# Substitutions in a nanobody against a bacterial carrier domain-containing protein

The target was a bacterial carrier domain-containing protein: MYQDKLRELLSKHGKLSVDAHGLETESDLYEAGLTSLTTVNLMLAIEDEFDVEFSDSMLSRKTFQSIGALCDALEELLD

Starting nanobody (numbered sequentially, not by an antibody scheme): QVKLQQSGGGLVQPGGSLRLSCAASESITYRYFMGWYRQAPGNQRELVATISSGGWPLYADSVKGRFTISRDNAKNTVYLQMNNLEPGDTAVYYCNLLLIPSRGGREDYWGQGTQVTVSS

Modelled complex:
Amino acid sequence: MYQDKLRELLSKHGKLSVDAHGLETESDLYEAGLTSLTTVNLMLAIEDEFDVEFSDSMLSRKTFQSIGALCDALEELLD
Amino acid sequence: QVKLQQSGGGLVQPGGSLRLSCAASESITYRYFMGWYRQAPGNQRELVATISSGGWPLYADSVKGRFTISRDNAKNTVYLQMNNLEPGDTAVYYCNLLLIPSRGGREDYWGQGTQVTVSS
């Protein structure tokens, strides 16, 4: 549902070592080059794009570990 | 306006330890990230460690396993325990508070910086 936009945001803000559009949904984003700084920047970009607010409990490595995890979080926030 | 009071820093031998503190002047009711950046001469300022309002610590790869960020909510203070220091850790360390209010402007606050010097 949100994968195309998430891949676009990863491409703009993630500074990954690989093309975000070619990542598998379950690939580990930190192994792909996501850093502590780019995690914060990506989080802010996602909140702006989807007009959502991650809860304190959602702000975790688990949420940002893969495109699939980010999709799951967005489905919860937008439902 | 939030003010950040830094303490700690100084000169230490390689392998030594230092602890940095940063106290916010008031309780923070918004979501935030609070932590440290550092800047060595000729380099850009880089994130060292930060901790979210929910307690999620994030570290630069270069300091993982050596530095630990922690928080004392009662004192509005974060701490950076720096162990096994190396000459490459020499820099000015700046406390940073990134406030993330709901549907408001995001705001960065910075401490004045403290010098950490690891002599080789």
């Amino acid at each position: 549902m949100y994968q195309d936009k998430l891949r676009e945001l990863l491409s703009k803000h993630g500074k990954l070592s690989v093309d975000a559009h070619g990542l598998e949904t379950e690939s580990d984003l930190y192994e792909a080059g996501l850093t502590s700084l780019t995690t914060v920047n990506l989080m802010l970009a996602i909140e702006d794009e989807f007009d959502v607010e991650f809860s304190d409990s959602m702000l975790s490595r688990k949420t940002f570990q893969s495109i699939g995890a980010l999709c799951d979080a967005l489905e919860e926030l937008l439902d | 306006q939030v003010k950040l009071q830094q303490s700690g820093g100084g000169l230490v031998q390689p392998g030594g330890s230092l602890r940095l503190s940063c106290a916010a002047s008031e309780s923070i009711t918004y979501r935030y990230f609070m932590g440290w950046y550092r800047q060595a001469p000729g380099n850009q300022r880089e994130l060292v460690a930060t901790i979210s309002s929910g307690g999620w610590p994030l570290y630069a790869d270069s300091v993982k396993g050596r530095f630990t960020i922690s928080r004392d909510n009662a004192k509005n203070t974060v701490y950076l325990q720096m162990n096994n220091l190396e000459p490459g850790d020499t820099a000015v360390y700046y406390c940073n508070l990134l406030l993330i209010p709901s549907r408001g402007g995001r705001e960065d606050y910075w401490g004045q910086g403290t010098q950490v010097t690891v002599s080789s």

Nothing was measured at the bench; every structure and outcome here was computed.

## Step 1: S53T and R106I

Introduced together, S53T and R106I were a large setback for predicted binding. In CDR2, Ser53 had hydrogen-bonded to target Asp56, whereas threonine only rested against it. In CDR3, Ile106 lay against target Val40 and Leu44, giving up arginine's bonds to Asp48 and the Leu44 backbone. The nanobody also shifted, loosening its hold on target Leu37 and Met43. The missing Asp56 bond may have mattered, though neither substitution was tested alone. The starting design remained the parent sequence.

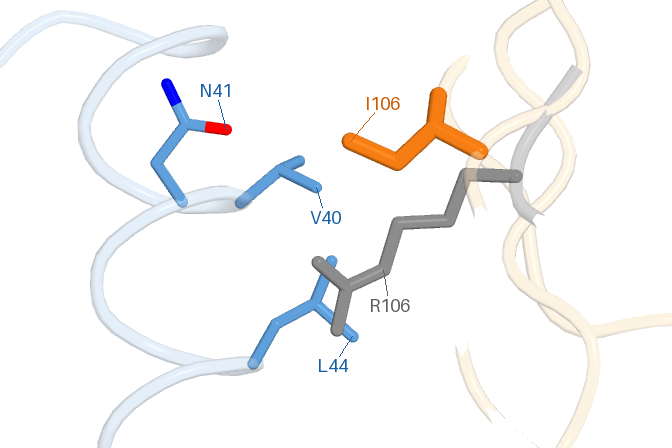
R106I near target Val40, Asn41 and Leu44, with the old binder overlaid on the new pose (old side chain gray, new orange, target blue). Dashes in these pictures mark polar contacts in a single prediction; the discussion ignores those that don't recur across predictions.

## Step 2: R31Y and G54K

With R31Y and G54K on the binder, predicted affinity fell far below that of the parent sequence. Arg31 in CDR1 had formed salt bridges with target Glu47 and Glu53 and a hydrogen bond to the Phe54 backbone, while binder Gly54 only grazed target Asp56. The variant could not be placed reliably and was dropped. Tyrosine cannot replace a positive charge, and lysine may have crowded CDR2.

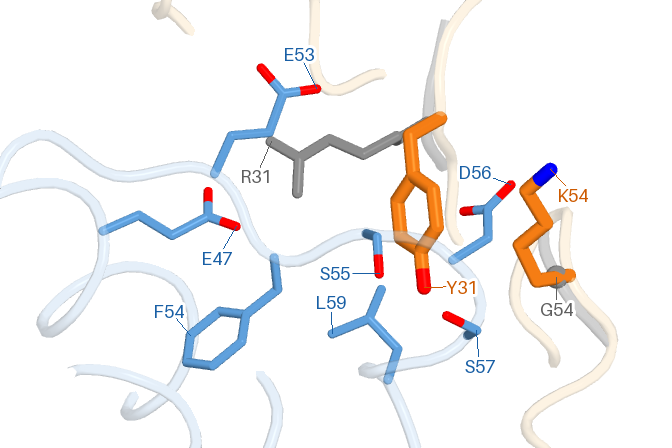
R31Y and G54K overlaid on the earlier pose, near target Glu47, Glu53, Phe54 and Asp56.

## Step 3: P57A and R106H

Next came P57A and R106H, and modelled affinity for the target improved. Neither proline nor alanine at CDR2 position 57 made a lasting contact. Binder His106 stayed against target Leu44 but lost arginine's backbone hydrogen bond and Asp48 salt bridge, so those were apparently dispensable. The contacts did not explain the gain. Both substitutions entered the parent sequence.

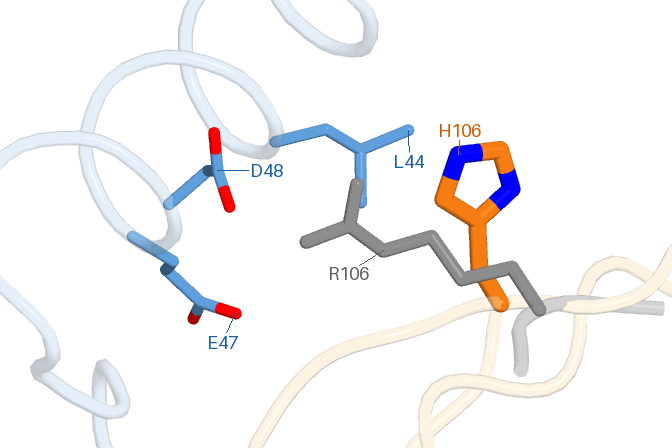
R106H beside target Leu44, Glu47 and Asp48.

## Step 4: R31T and R103V

The expected effect of R31T and R103V on affinity was detrimental. Binder Thr31 hydrogen-bonded to target Asp56, replacing arginine's contacts with Glu47, Glu53 and Phe54. In CDR3, Arg103 had made a backbone hydrogen bond to target Glu53, while valine merely brushed Asp51. A short, neutral side chain at 31 probably served this acidic patch less well. Neither substitution was kept.

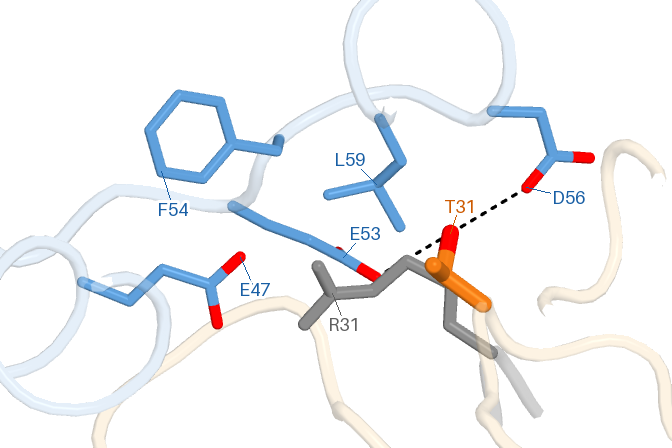
R31T among target Glu47, Glu53, Phe54 and Asp56.

## Step 5: W56R and H106V

In this binder, W56R and H106V dealt predicted binding a severe blow. Trp56 in CDR2 had nestled among target Thr39, Leu59, Ser60, Arg61 and Phe64. The variant docked differently, with its Arg56 pairing with target Glu47 and Glu53, and its Val106 meeting target His13 and Ala45 instead of Leu44. Removing the broad indole ring plausibly cost an anchor that new salt bridges could not replace. The parent sequence stood.

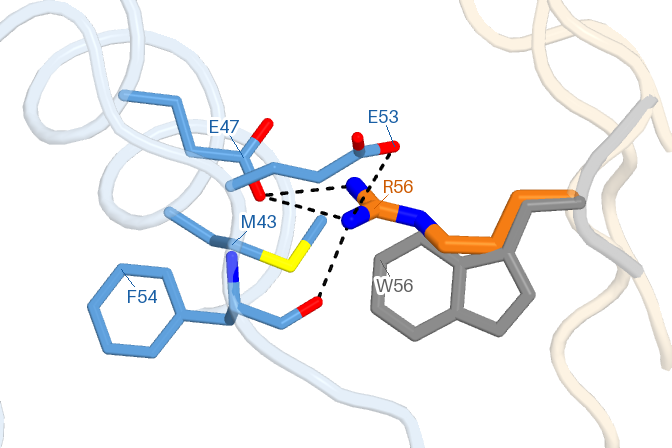
W56R near target Met43, Glu47, Glu53 and Phe54, with the old binder overlaid on the new pose.

## Step 6: S102G and R103P

The variant carrying S102G and R103P had higher computed affinity than the parent sequence. Both CDR3 positions lost hydrogen bonds to target Glu53, but Pro103 settled against target Glu47, Asp51, Val52 and Glu53. Binder Arg31 also recovered a salt bridge to Glu53 that had lapsed in the parent sequence. Flexible glycine next to rigid proline may have let the loop turn more snugly against this surface. Both were carried forward.

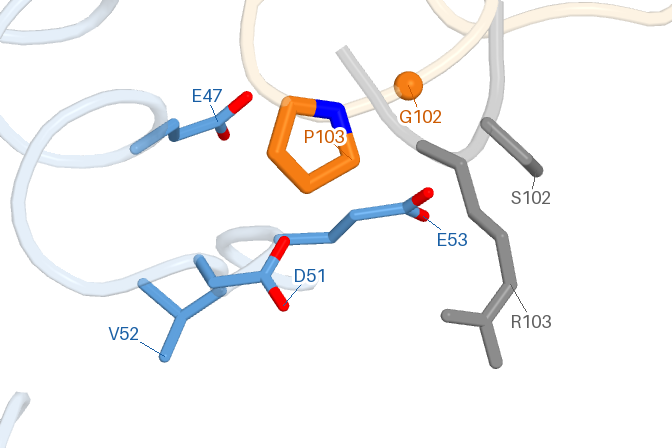
S102G and R103P near target Glu47, Asp51, Val52 and Glu53, with the old binder overlaid on the new pose.

## Step 7: Y59S and P103L

Y59S and P103L followed, and predicted affinity worsened sharply. Ser59 in CDR2 kept the hydrogen bond to target Ser36, which ran through the binder's backbone. Binder Leu103, however, only skimmed target Glu53, losing proline's wider footprint. That loss was the more visible explanation, although removing the tyrosine ring could also have hurt. The pair was discarded.

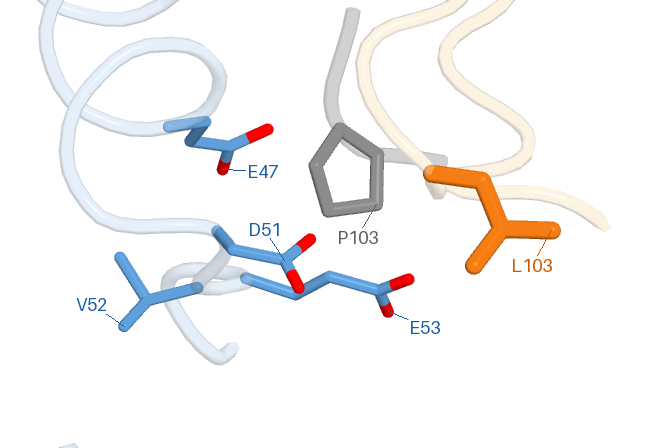
P103L beside target Glu47, Asp51, Val52 and Glu53.

## Step 8: R31H and P103K

The modelled effect of R31H and P103K on affinity was strongly detrimental. Binder His31 hydrogen-bonded to target Glu53 and the Phe54 backbone but, being mostly uncharged, formed neither of arginine's salt bridges. Binder Lys103 paired with target Asp51 while giving up proline's other contacts. The new charge pair seemingly could not offset these losses, and the parent sequence was retained.

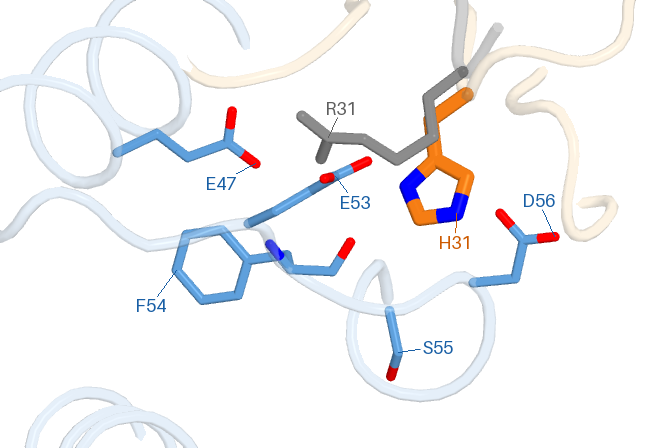
R31H among target Glu47, Glu53, Phe54 and Ser55.

## Step 9: L58V and Y59F

Introduced into CDR2, L58V and Y59F were a major setback for expected binding. Val58 lost leucine's faint contact with target Ser36 and Val40, and Phe59 lost the backbone hydrogen bond to target Ser36. The nanobody shifted, shedding contacts with target Leu37 and Met43. Since phenylalanine has the same backbone as tyrosine, the damage was probably indirect, through the seating of the loop. Neither was adopted.

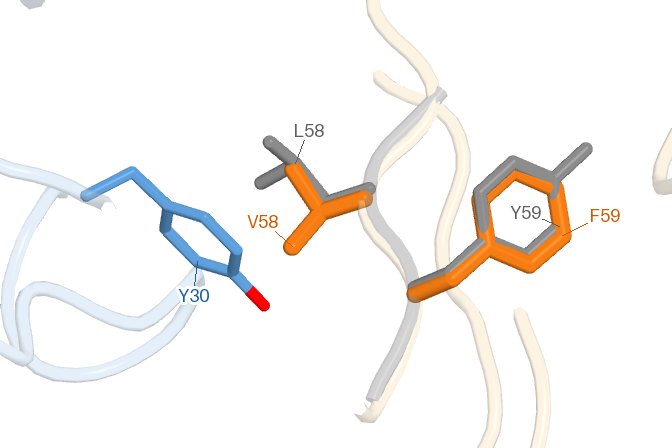
L58V and Y59F near target Tyr30, with the old binder overlaid on the new pose.

## Step 10: S53R and G54K

With S53R and G54K on the binder, computed affinity dropped steeply relative to the parent sequence. Both CDR2 positions had faced target Asp56, with serine hydrogen-bonding to it. Positive charges might seem suited to an aspartate, yet no trustworthy complex emerged, perhaps because the long side chains had too little room. The variant was set aside.

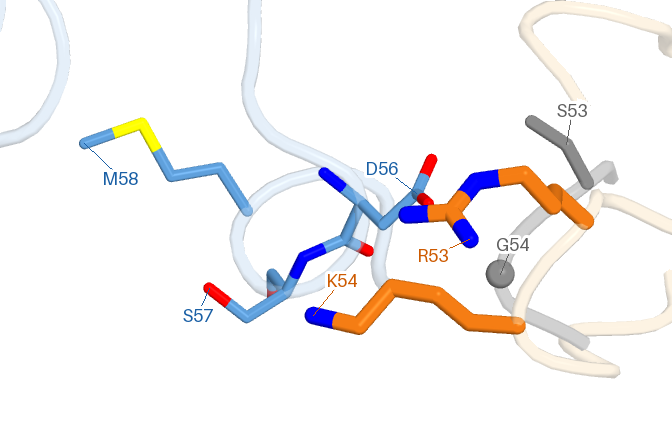
S53R and G54K overlaid on the earlier pose, near target Asp56, Ser57 and Met58.

## Step 11: G54Y and W56E

After G54Y and W56E, predicted affinity for the target was far worse. No dependable binding mode was found, so the new contacts were unknown. Glutamate removed the binder's aromatic contact around target Leu59 and Phe64 and brought negative charge toward an acidic protein. Tyrosine added bulk where glycine had just reached target Asp56. Either could have been responsible, and both were dropped.

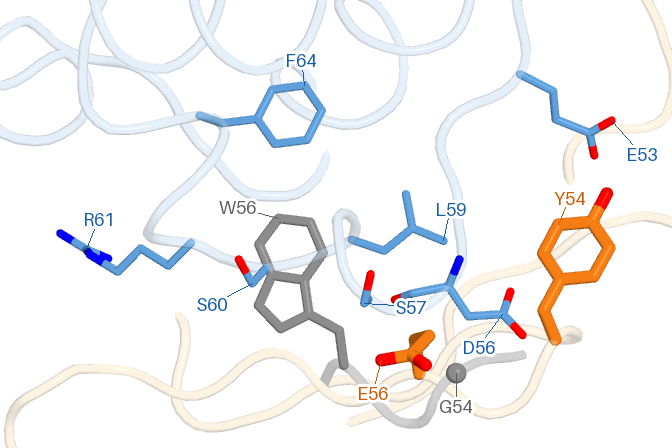
G54Y and W56E near target Asp56, Leu59, Ser60, Arg61 and Phe64.

## Step 12: F33G and G104I

The effect of F33G and G104I on predicted affinity was very harmful. Phe33 in CDR1 had covered target Val40, Met43 and Leu59, while Gly104 in CDR3 lightly touched target Asp48. The variant's placement was uncertain. Deleting the ring presumably left that hydrophobic surface uncovered, and branched isoleucine may have strained CDR3. The parent sequence was unchanged.

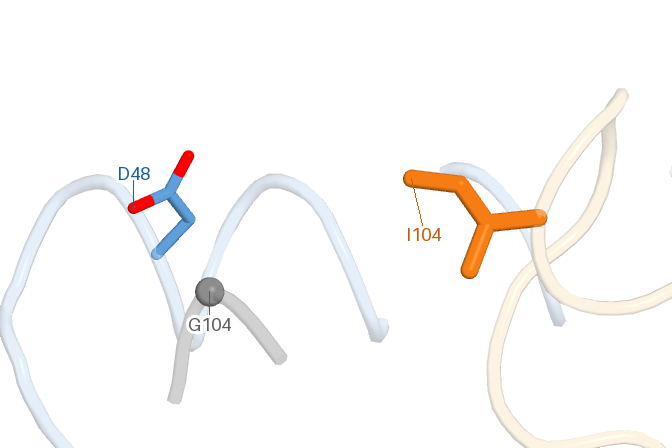
G104I overlaid on the earlier pose, beside target Asp48.

## Step 13: F33Y, L58F, L98F and G102K

Together, F33Y, L58F, L98F and G102K set modelled binding back a long way. Binder Phe33 had sat on hydrophobic target residues, while the others made glancing contacts: Leu58 with target Ser36 and Val40, Leu98 with target Val40 and Leu44, and Gly102 with target Glu53. An added hydroxyl and extra rings might have overfilled the space around Val40, but without a credible pose this remained a guess. None was kept.

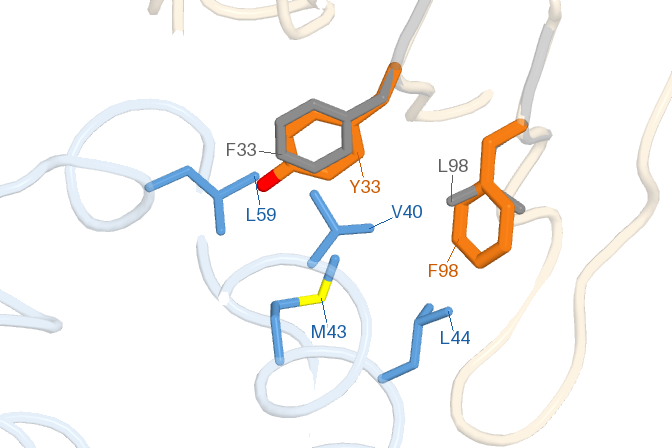
F33Y and L98F overlaid on the earlier pose, near target Val40, Met43, Leu44 and Leu59.

## Step 14: T29F, S53H, G105N and D108Q

With T29F, S53H, G105N and D108Q, expected affinity rose above that of the parent sequence. Binder His53 preserved serine's hydrogen bond to target Asp56. Position 29 in CDR1 and positions 105 and 108 in CDR3 made no consistent contact before or after. Elsewhere, binder Leu98 closed onto target Leu44, and binder Arg31 lost its bond to the target's Phe54 backbone. Subtle loop adjustments may have helped, but no single substitution could be credited. All four joined the parent sequence.

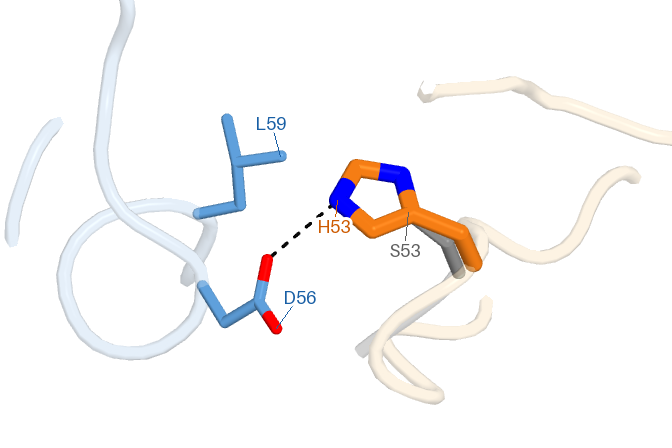
S53H beside target Asp56 and Leu59.

## Step 15: S52Y, G54P, L98D and G102L

S52Y, G54P, L98D and G102L were tried, and computed affinity worsened greatly. Binder Leu98 had leaned on target Leu44, the glycines had only brushed target Asp56 and Glu53, and binder Ser52 had no stable contact. The variant had no convincing placement. Aspartate beside a hydrophobic patch and proline restricting CDR2 were both plausible causes. The set was rejected.

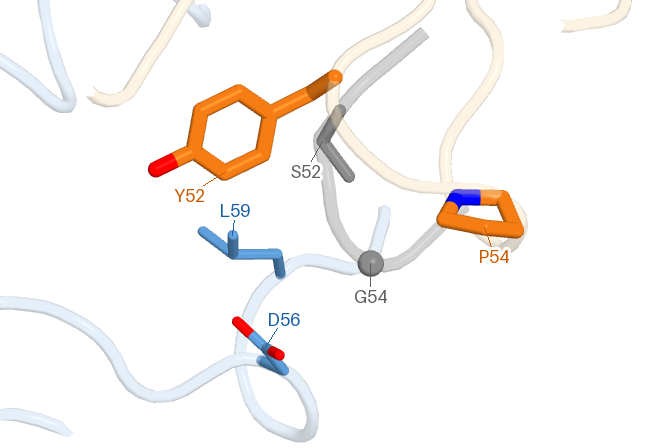
S52Y and G54P near target Asp56 and Leu59.

## Step 16: F33L, G54A, W56S and I100Y

The predicted effect of F33L, G54A, W56S and I100Y on affinity was heavily detrimental. Binder Leu33 held target Val40 but lost Met43, which binder Tyr100 picked up alongside Leu44. The binder's Ala54 pressed on target Asp56, and its Ser56 hydrogen-bonded to the same residue. Tryptophan's whole contact patch was vacated, which probably outweighed these additions. The parent sequence stayed as it was.

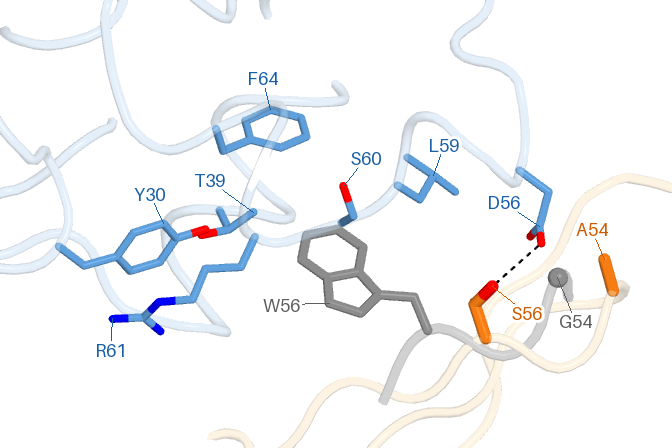
W56S and G54A near target Thr39, Asp56, Leu59, Arg61 and Phe64.

## The final design and what the target wants

The best design carried T29F, S53H, P57A, S102G, R103P, G105N, R106H and D108Q, and was predicted to bind far better than the start: QVKLQQSGGGLVQPGGSLRLSCAASESIFYRYFMGWYRQAPGNQRELVATISHGGWALYADSVKGRFTISRDNAKNTVYLQMNNLEPGDTAVYYCNLLLIPGPGNHEQYWGQGTQVTVSS

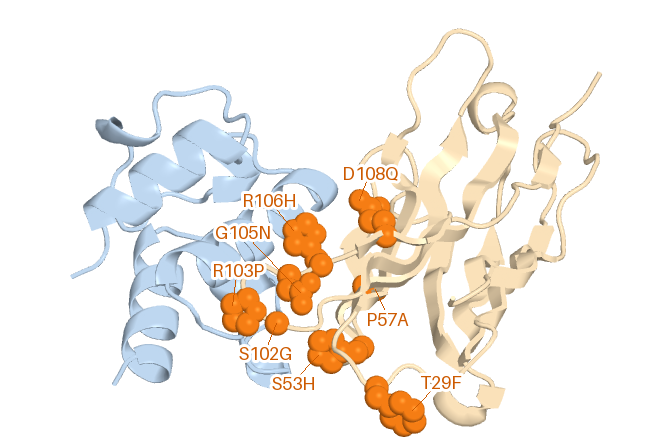
The final complex, with the target pale blue, the binder pale orange and side chains that differ from the start as orange spheres.

The predictions favored aromatic anchors: binder Trp56 on the target patch around Leu59 and Phe64, and binder Phe33 on target Val40 and Met43. The binder's Leu98, Ile100 and His106 gathered around target Leu44, while its framework Leu47 and Tyr59 backbone held target Ser36.

Along the target's acidic surface, they favored binder Arg31 for salt bridges to Glu47 and Glu53, a compact hydrogen-bonding side chain at binder position 53 facing Asp56, and Gly102 with Pro103 for a close CDR3 fit.

They disfavored variants that replaced binder Arg31, Phe33, Gly54, Trp56 or Pro103, or altered Leu58 and Tyr59 even conservatively. Extra positive charge was no shortcut, despite the acidic target. Because substitutions always came in groups, these preferences for individual positions remained inferences.